User: How does a helical minibinder grip a sheet whose exposed nonpolar side chains lie among charged, mostly acidic ones? The target is a cytosolic protein from Bacillus, possibly a single domain of it.

Target: MTLGQKFKRFMSNHTETSDEHPVSELKSHYYKSTNAQVFQALEAMLSGHASYQVTSVSAERGEISANISMPKKAFLVATVISIRPFETAVDFNVTTETALPTDFGYSEKTVFSLYDELDKQLPRIDRS

Starting binder: QYLIYIKRKIYRIVEKLKNKGDFEKVDKFLKYIYDLEEYEFNLEEAKNKGDREAYIKAKTLFYSEYKKVMRLVKSELEEQKKQ

A model of the two together, with the target as the first chain:
Amino acid sequence: MTLGQKFKRFMSNHTETSDEHPVSELKSHYYKSTNAQVFQALEAMLSGHASYQVTSVSAERGEISANISMPKKAFLVATVISIRPFETAVDFNVTTETALPTDFGYSEKTVFSLYDELDKQLPRIDRS
Amino acid sequence: QYLIYIKRKIYRIVEKLKNKGDFEKVDKFLKYIYDLEEYEFNLEEAKNKGDREAYIKAKTLFYSEYKKVMRLVKSELEEQKKQ
């Protein structure tokens, strides 16, 4: 990852994950679990978090959205997608509700924390 | 812009699915277009109102849905190439 890419990450108020993300740690996590198992774990994790207020749950779309109230206001969308029966991806999209062009790494740190917690609950697959 | 690109790919997928008679998948992929159009409309509405909080939420929802659907589209296109 280049120095310019590191600067752009820090100077952003938005973090998203994807299979082709240039930052290795922000590539999508996959689990050797069914869609329903992953969605249930994700919903429970978000619903049980004191700083989060779940605003929408759609098992049909594999989508959960939440307001984050602390330490900084943000909006979270999580998606669950199965490529194959036991190969289920989770993606996060977190935007800090700030007028500034940067959240000083807050949304990125939030994504890392969410993935760390899911990895403890679900059997993560290496998809290199 | 994004919607035109992804709709073109979905219509290619749907054409092949119709030929195979897999109408359940046809309905699924067409629903993805419908959902994306609704999210895009909500995004443009929030942008026009100048409501920053609503804009952030609508934008986050649209891009999340777009990425989800693109992953499903890529997976289906790869499967169709094997056939």

Model: It has to cover the nonpolar surface while finding partners for polar groups that would otherwise face water. This binder uses mainly its third helix, with help from the second. Every structure and effect on binding here is computed, not measured.

User: Would the binder swaps T60->N + S64->Y + E65->W change predicted binding?

Model: Yes, it becomes far weaker. In the starting binder's third helix, T60 rests on target F75, V77 and N93 and hydrogen-bonds to T95. Binder S64 meets target V77 and N93, while binder E65 sits near the like-charged target E63. The variant has no reliable placement. The larger side chains may crowd the sheet, but no single swap can be blamed.

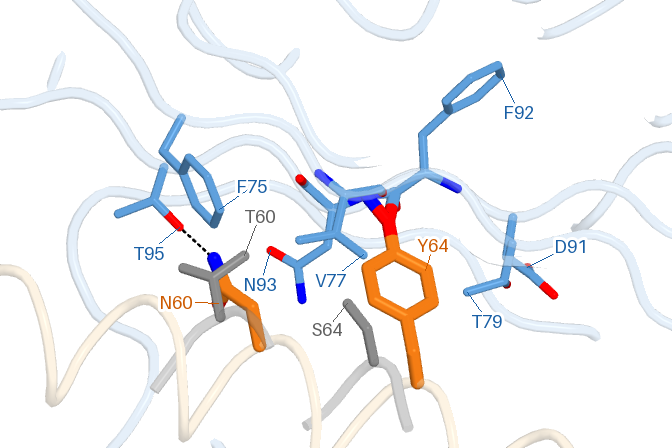
Binder S64->Y and T60->N near target F75, V77, N93 and T95, with old side chains gray, new ones orange and target residues blue. In every panel, a dashed line is a polar contact in that particular model; only those that persist from model to model count as bonds in the text.

User: With K74->R, would you expect a stronger or weaker binder?

Model: Neither; it is predicted to be comparable. Binder K74 forms a salt bridge with E20 in a target loop, whereas arginine finds no lasting partner. That bridge may therefore contribute little. The starting design remains the running best.

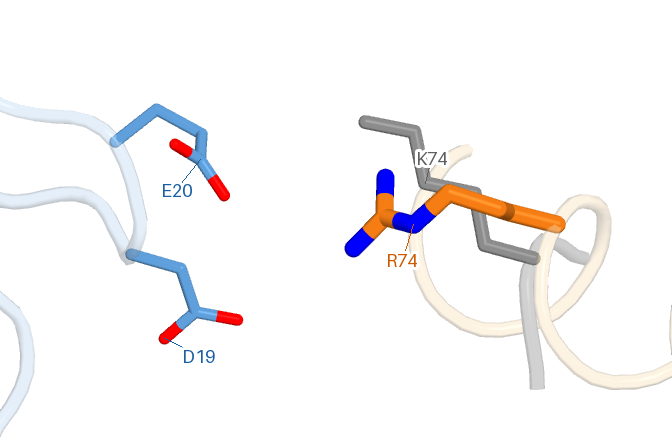
Binder K74->R beside target D19 and E20.

User: Is the binder improved by S64->H?

Model: It appears not; predicted binding worsens greatly. The serine lies against target V77 and hydrogen-bonds to N93, and with histidine the binder cannot be placed with confidence. This suggests that the helix runs too close to the sheet here to admit a ring.

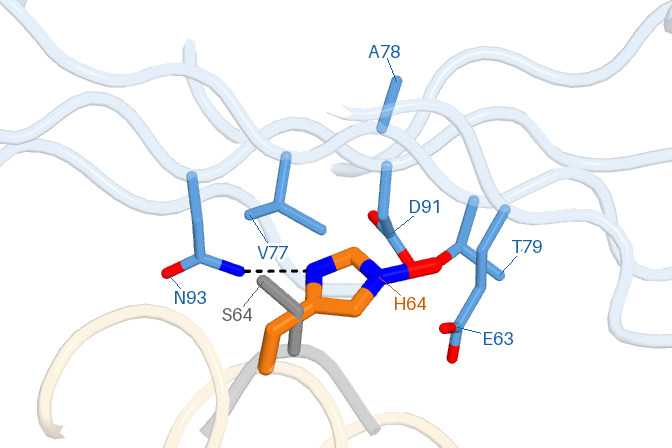
Binder S64->H facing target V77, T79 and N93.

User: Which way does affinity move with S75->V?

Model: Upward, in the prediction. Late in the third helix, serine only grazes target I83, while valine packs against it, although binder R71 loses its own contact with that residue. Pairing two nonpolar side chains probably supplies the gain. V75 joins the running best.

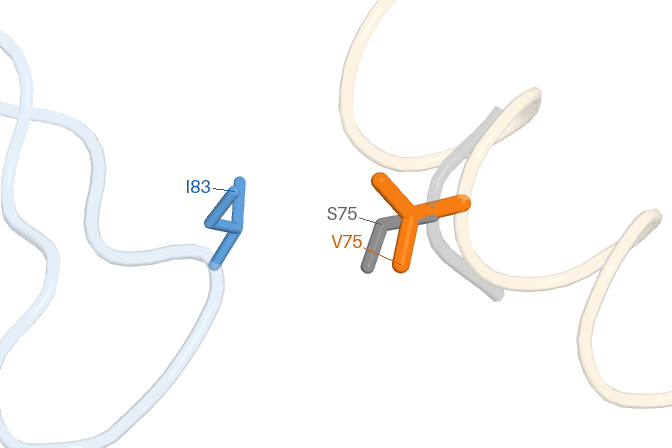
Binder S75->V next to target I83.

User: Would D35->M + R52->M + K57->M bind any differently from that running best?

Model: Yes, far more weakly, as modelled. Binder D35, on the second helix, gives up a salt bridge to target R61. Binder R52 and K57 lose hydrogen bonds to the target's T98 backbone and N67, respectively. Binder M52 reaches target F7 and F10, and binder M57 still meets target F75, though binder L61 no longer does. The new packing seems a poor exchange for the polar contacts.

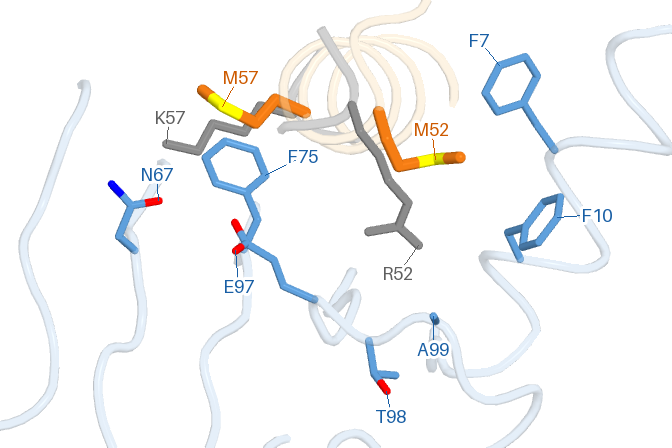
Binder R52->M and K57->M among target F7, F10, N67, F75 and T98.

User: Would you call D35->E + L61->D + K67->P stronger or weaker?

Model: Weaker, by prediction, and the binder sits differently. Binder E35 fails to keep the bridge to target R61, and binder D61 lacks leucine's packing on target F75 and V77. Binder K67 loses its links to target E16 and T17, with proline landing on V77 and N93 of the target instead. Proline can distort a helix and aspartate suits a nonpolar patch poorly, but their effects cannot be separated here.

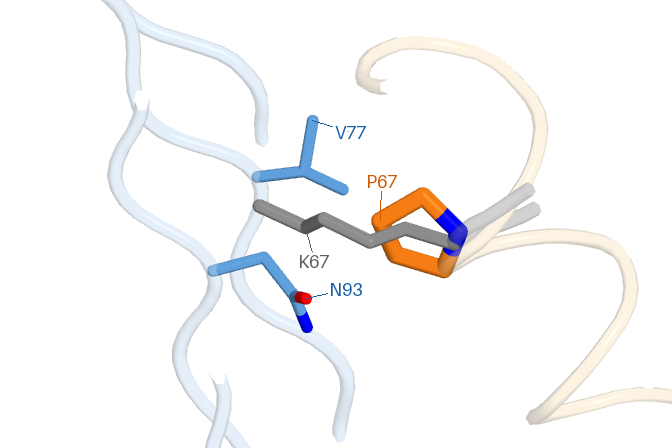
Binder K67->P near target V77 and N93, with the old binder laid onto the new pose.

User: Does L61->I improve the binder?

Model: It appears not; computed binding is far worse. Leucine spans target F75 and V77, while isoleucine reaches only F75. Binder Y39 and K57 also lose hydrogen bonds to target E63 and N67. New contacts elsewhere, including a bridge from binder E65 to target R61, apparently do not compensate. Branching next to the backbone may be a poor shape for this patch.

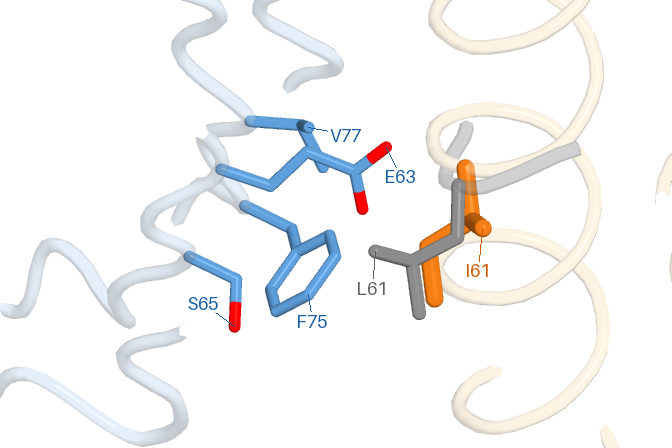
Binder L61->I opposite target F75 and V77.

User: Where does affinity go with R52->V?

Model: Downward, as predicted. Early in the third helix, arginine hydrogen-bonds to the backbone of target T98, whereas valine makes no stable contact. Holding this loop probably takes a long side chain that can donate a hydrogen bond.

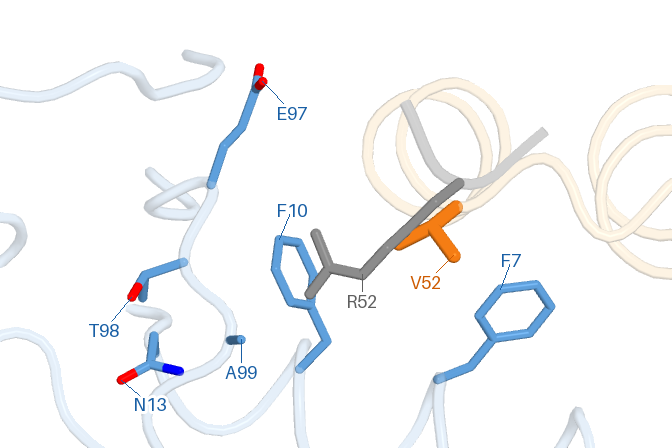
Binder R52->V near target E97, T98 and A99.

User: Would K68->Y make any difference to binding?

Model: Yes, it is predicted to be much weaker. Lysine hydrogen-bonds to the backbone of target R61 and lies along I81. Tyrosine keeps both interactions and adds packing against target R61 and T79, so the contacts do not explain the drop.

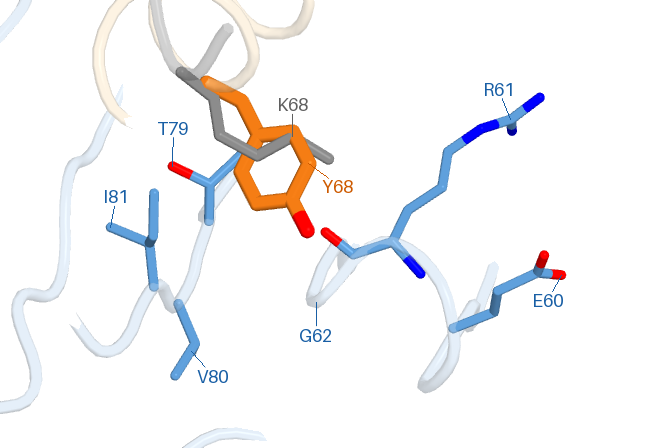
Binder K68->Y among target R61, T79 and I81.

User: If D35->Y is made, is the result stronger or weaker?

Model: Weaker, in the prediction. Tyrosine leans on target R61 and hydrogen-bonds to E60, but sacrifices aspartate's salt bridge with that arginine. Methionine and glutamate also lose the bridge in their combined variants, so both charge and length may matter.

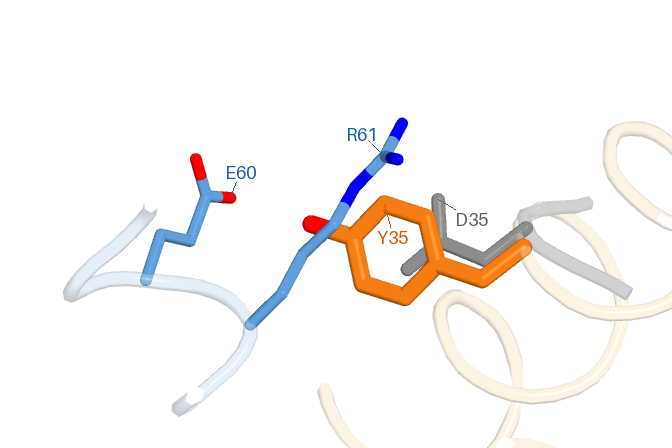
Binder D35->Y beside target E60 and R61.

User: Is K57->F an improvement?

Model: It appears not; expected binding falls sharply. Lysine does two jobs, laying its carbon chain on target F75 and hydrogen-bonding to N67. The variant has no dependable bound arrangement, perhaps because a rigid ring can neither follow that path nor supply the bond.

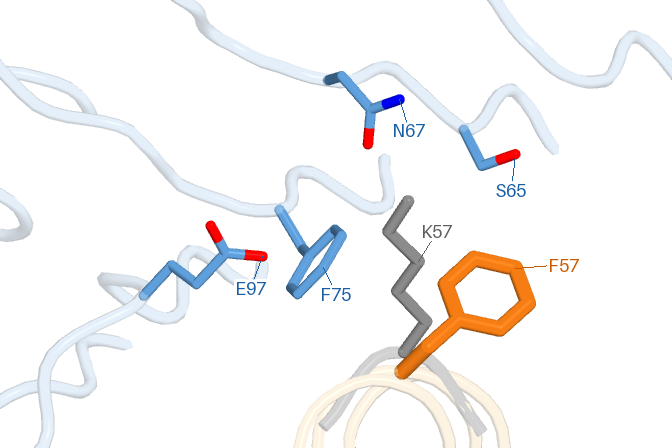
Binder K57->F near target N67 and F75.

User: In which direction does R71->K move affinity?

Model: Upward, as computed. Lysine keeps the salt bridges to target D19 and D91 and the hydrogen bond to S28. It drops a bond to target Y30 and packs against A89 in place of I81, while binder K68 gains contact with target T79. A smaller positive group may fit this acidic spot more easily. The running best now carries K71 and V75.

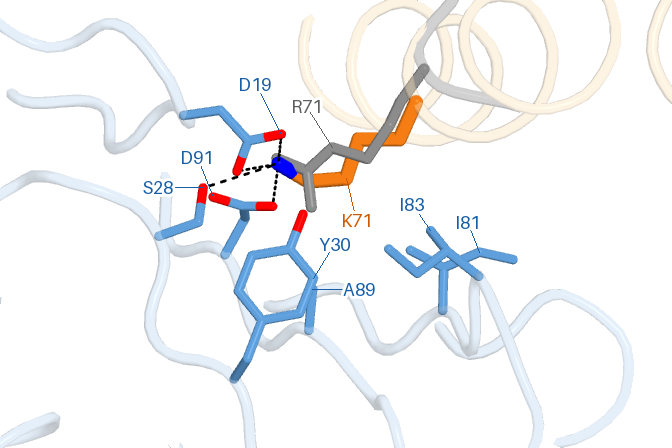
Binder R71->K among target D19, S28, Y30, A89 and D91.

User: On this background, would L61->I alter binding?

Model: Yes, the prediction is again weaker. Isoleucine keeps target F75 but loses V77. Seeing the same loss on two backgrounds supports the inference that leucine's reach across both residues matters.

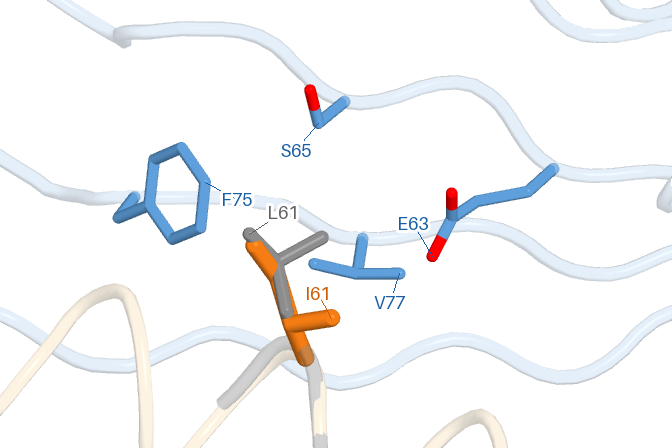
Binder L61->I with target E63, S65, F75 and V77.

User: Would T60->A give a stronger or weaker binder?

Model: Stronger, as modelled. Threonine touches target F75, V77 and N93 and hydrogen-bonds to T95, while alanine retains only the F75 contact. The contacts alone do not explain the gain, though alanine favors helices and has no hydroxyl to strip of water. A60 is carried forward.

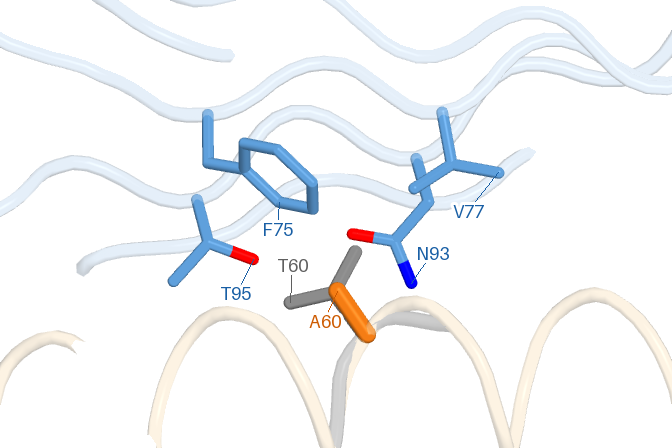
Binder T60->A facing target F75, V77, N93 and T95.

User: Is the binder any better with K67->H?

Model: It appears not; predicted binding worsens. Lysine forms a salt bridge with target E16 and a hydrogen bond to the T17 backbone. Histidine, shorter and mostly neutral, just rests on target S18. Packing shifts elsewhere too, with binder L61 losing target F75. The site seems to prefer a long, positive side chain.

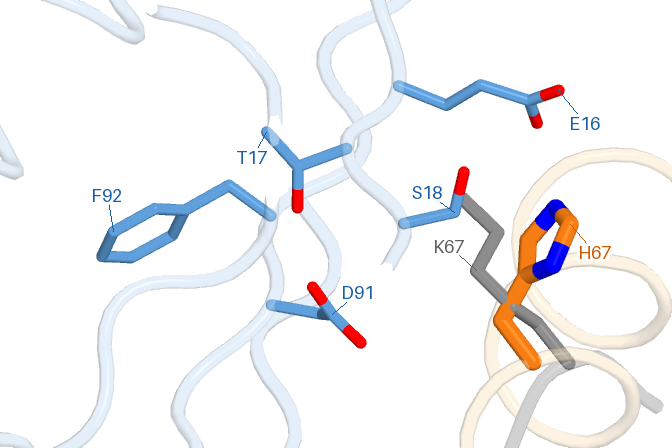
Binder K67->H beside target E16, T17 and S18.

User: Which way does affinity go with E53->L + Y63->D + E65->R?

Model: Upward, by prediction. Binder E53 and E65 sit near the like charges of target E97 and E63. In their place, leucine packs against target E97, and arginine bridges to target E63 while touching R61 and bonding to its backbone. Binder D35 and E38 gain bridges to target R61 as well. Binder Y63 has no regular partner, and aspartate there brings a like charge near target E16. Better charge matching overall is plausible, but no swap earns the credit alone. All three enter the running best.

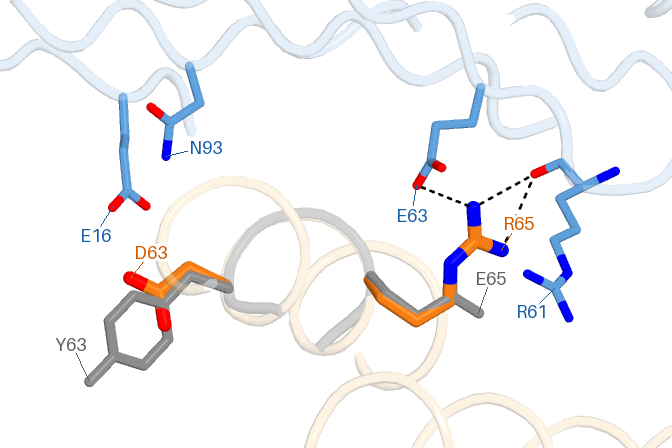
Binder E65->R and Y63->D near target E16, R61 and E63.

User: Would I56->M leave binding any different?

Model: No, it is computed to be essentially the same. Isoleucine rests on target T95, and methionine extends that contact to F75 and E97. The cost of ordering a flexible chain may offset the added packing. Binder I56 stays.

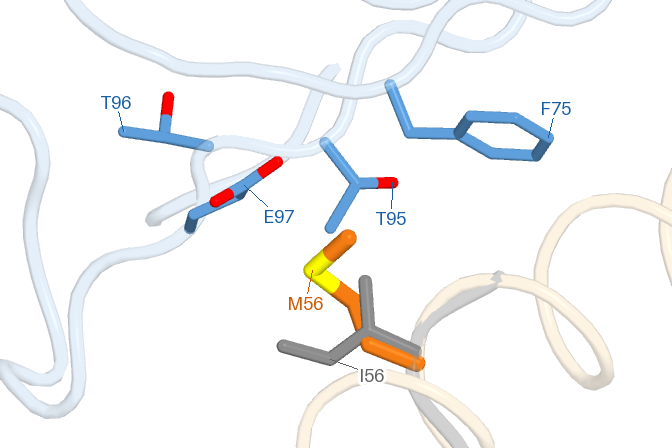
Binder I56->M against target F75, T95 and E97.

User: With L53->F, is the binder stronger or weaker?

Model: Neither; predicted binding is comparable. Both side chains lie against target E97, and the ring finds no additional partner, so extra bulk seems to offer nothing. Binder L53 stays.

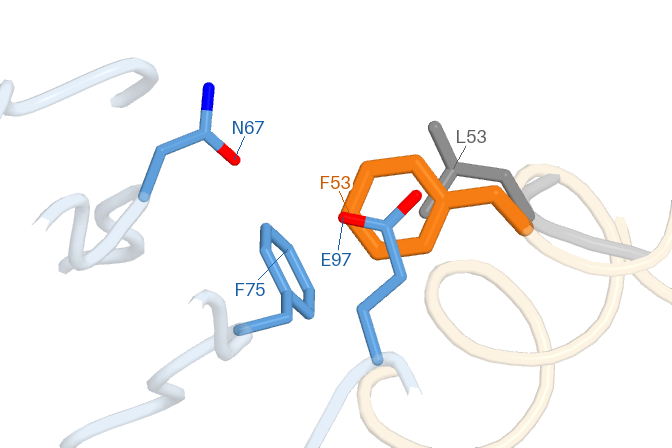
Binder L53->F near target N67, F75 and E97.

User: Which design comes out best overall?

Model: The one carrying E53->L + T60->A + Y63->D + E65->R + R71->K + S75->V. It is predicted to bind far better than the start, with a confidently modelled interface.

Its sequence: QYLIYIKRKIYRIVEKLKNKGDFEKVDKFLKYIYDLEEYEFNLEEAKNKGDRLAYIKAKALFDSRYKKVMKLVKVELEEQKKQ

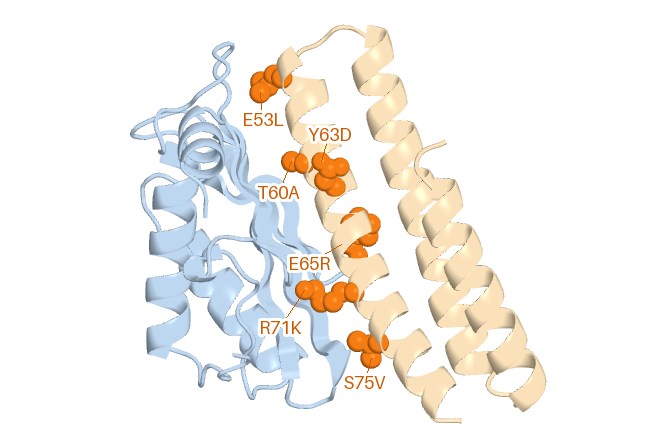
The whole final complex, with the target pale blue, the binder pale orange and side chains that differ from the start as orange spheres.

User: What does this target want from a binder?

Model: The predictions favor a helix with small side chains, A60 and S64, where it meets the sheet. Binder L61 should span target F75 and V77, while nonpolar binder L72 and V75 cover the patch at target I81 and I83.

Around that core, they favor long, positive side chains. Binder R65, K67 and K71 pair with target E63, E16, and D19 and D91, respectively, with lysine preferred to arginine at binder position 71. Binder R52, K57 and K68 supply hydrogen bonds, and the second helix offers acidic D35 and E38 to target R61. Binder positions 53, 56 and 74 tolerate the similar side chains tried.

The predictions argue against rings at binder positions 35, 57, 64, 67 and 68, isoleucine at 61 and valine at 52. Matching shape and charge appears to matter more than adding contacts.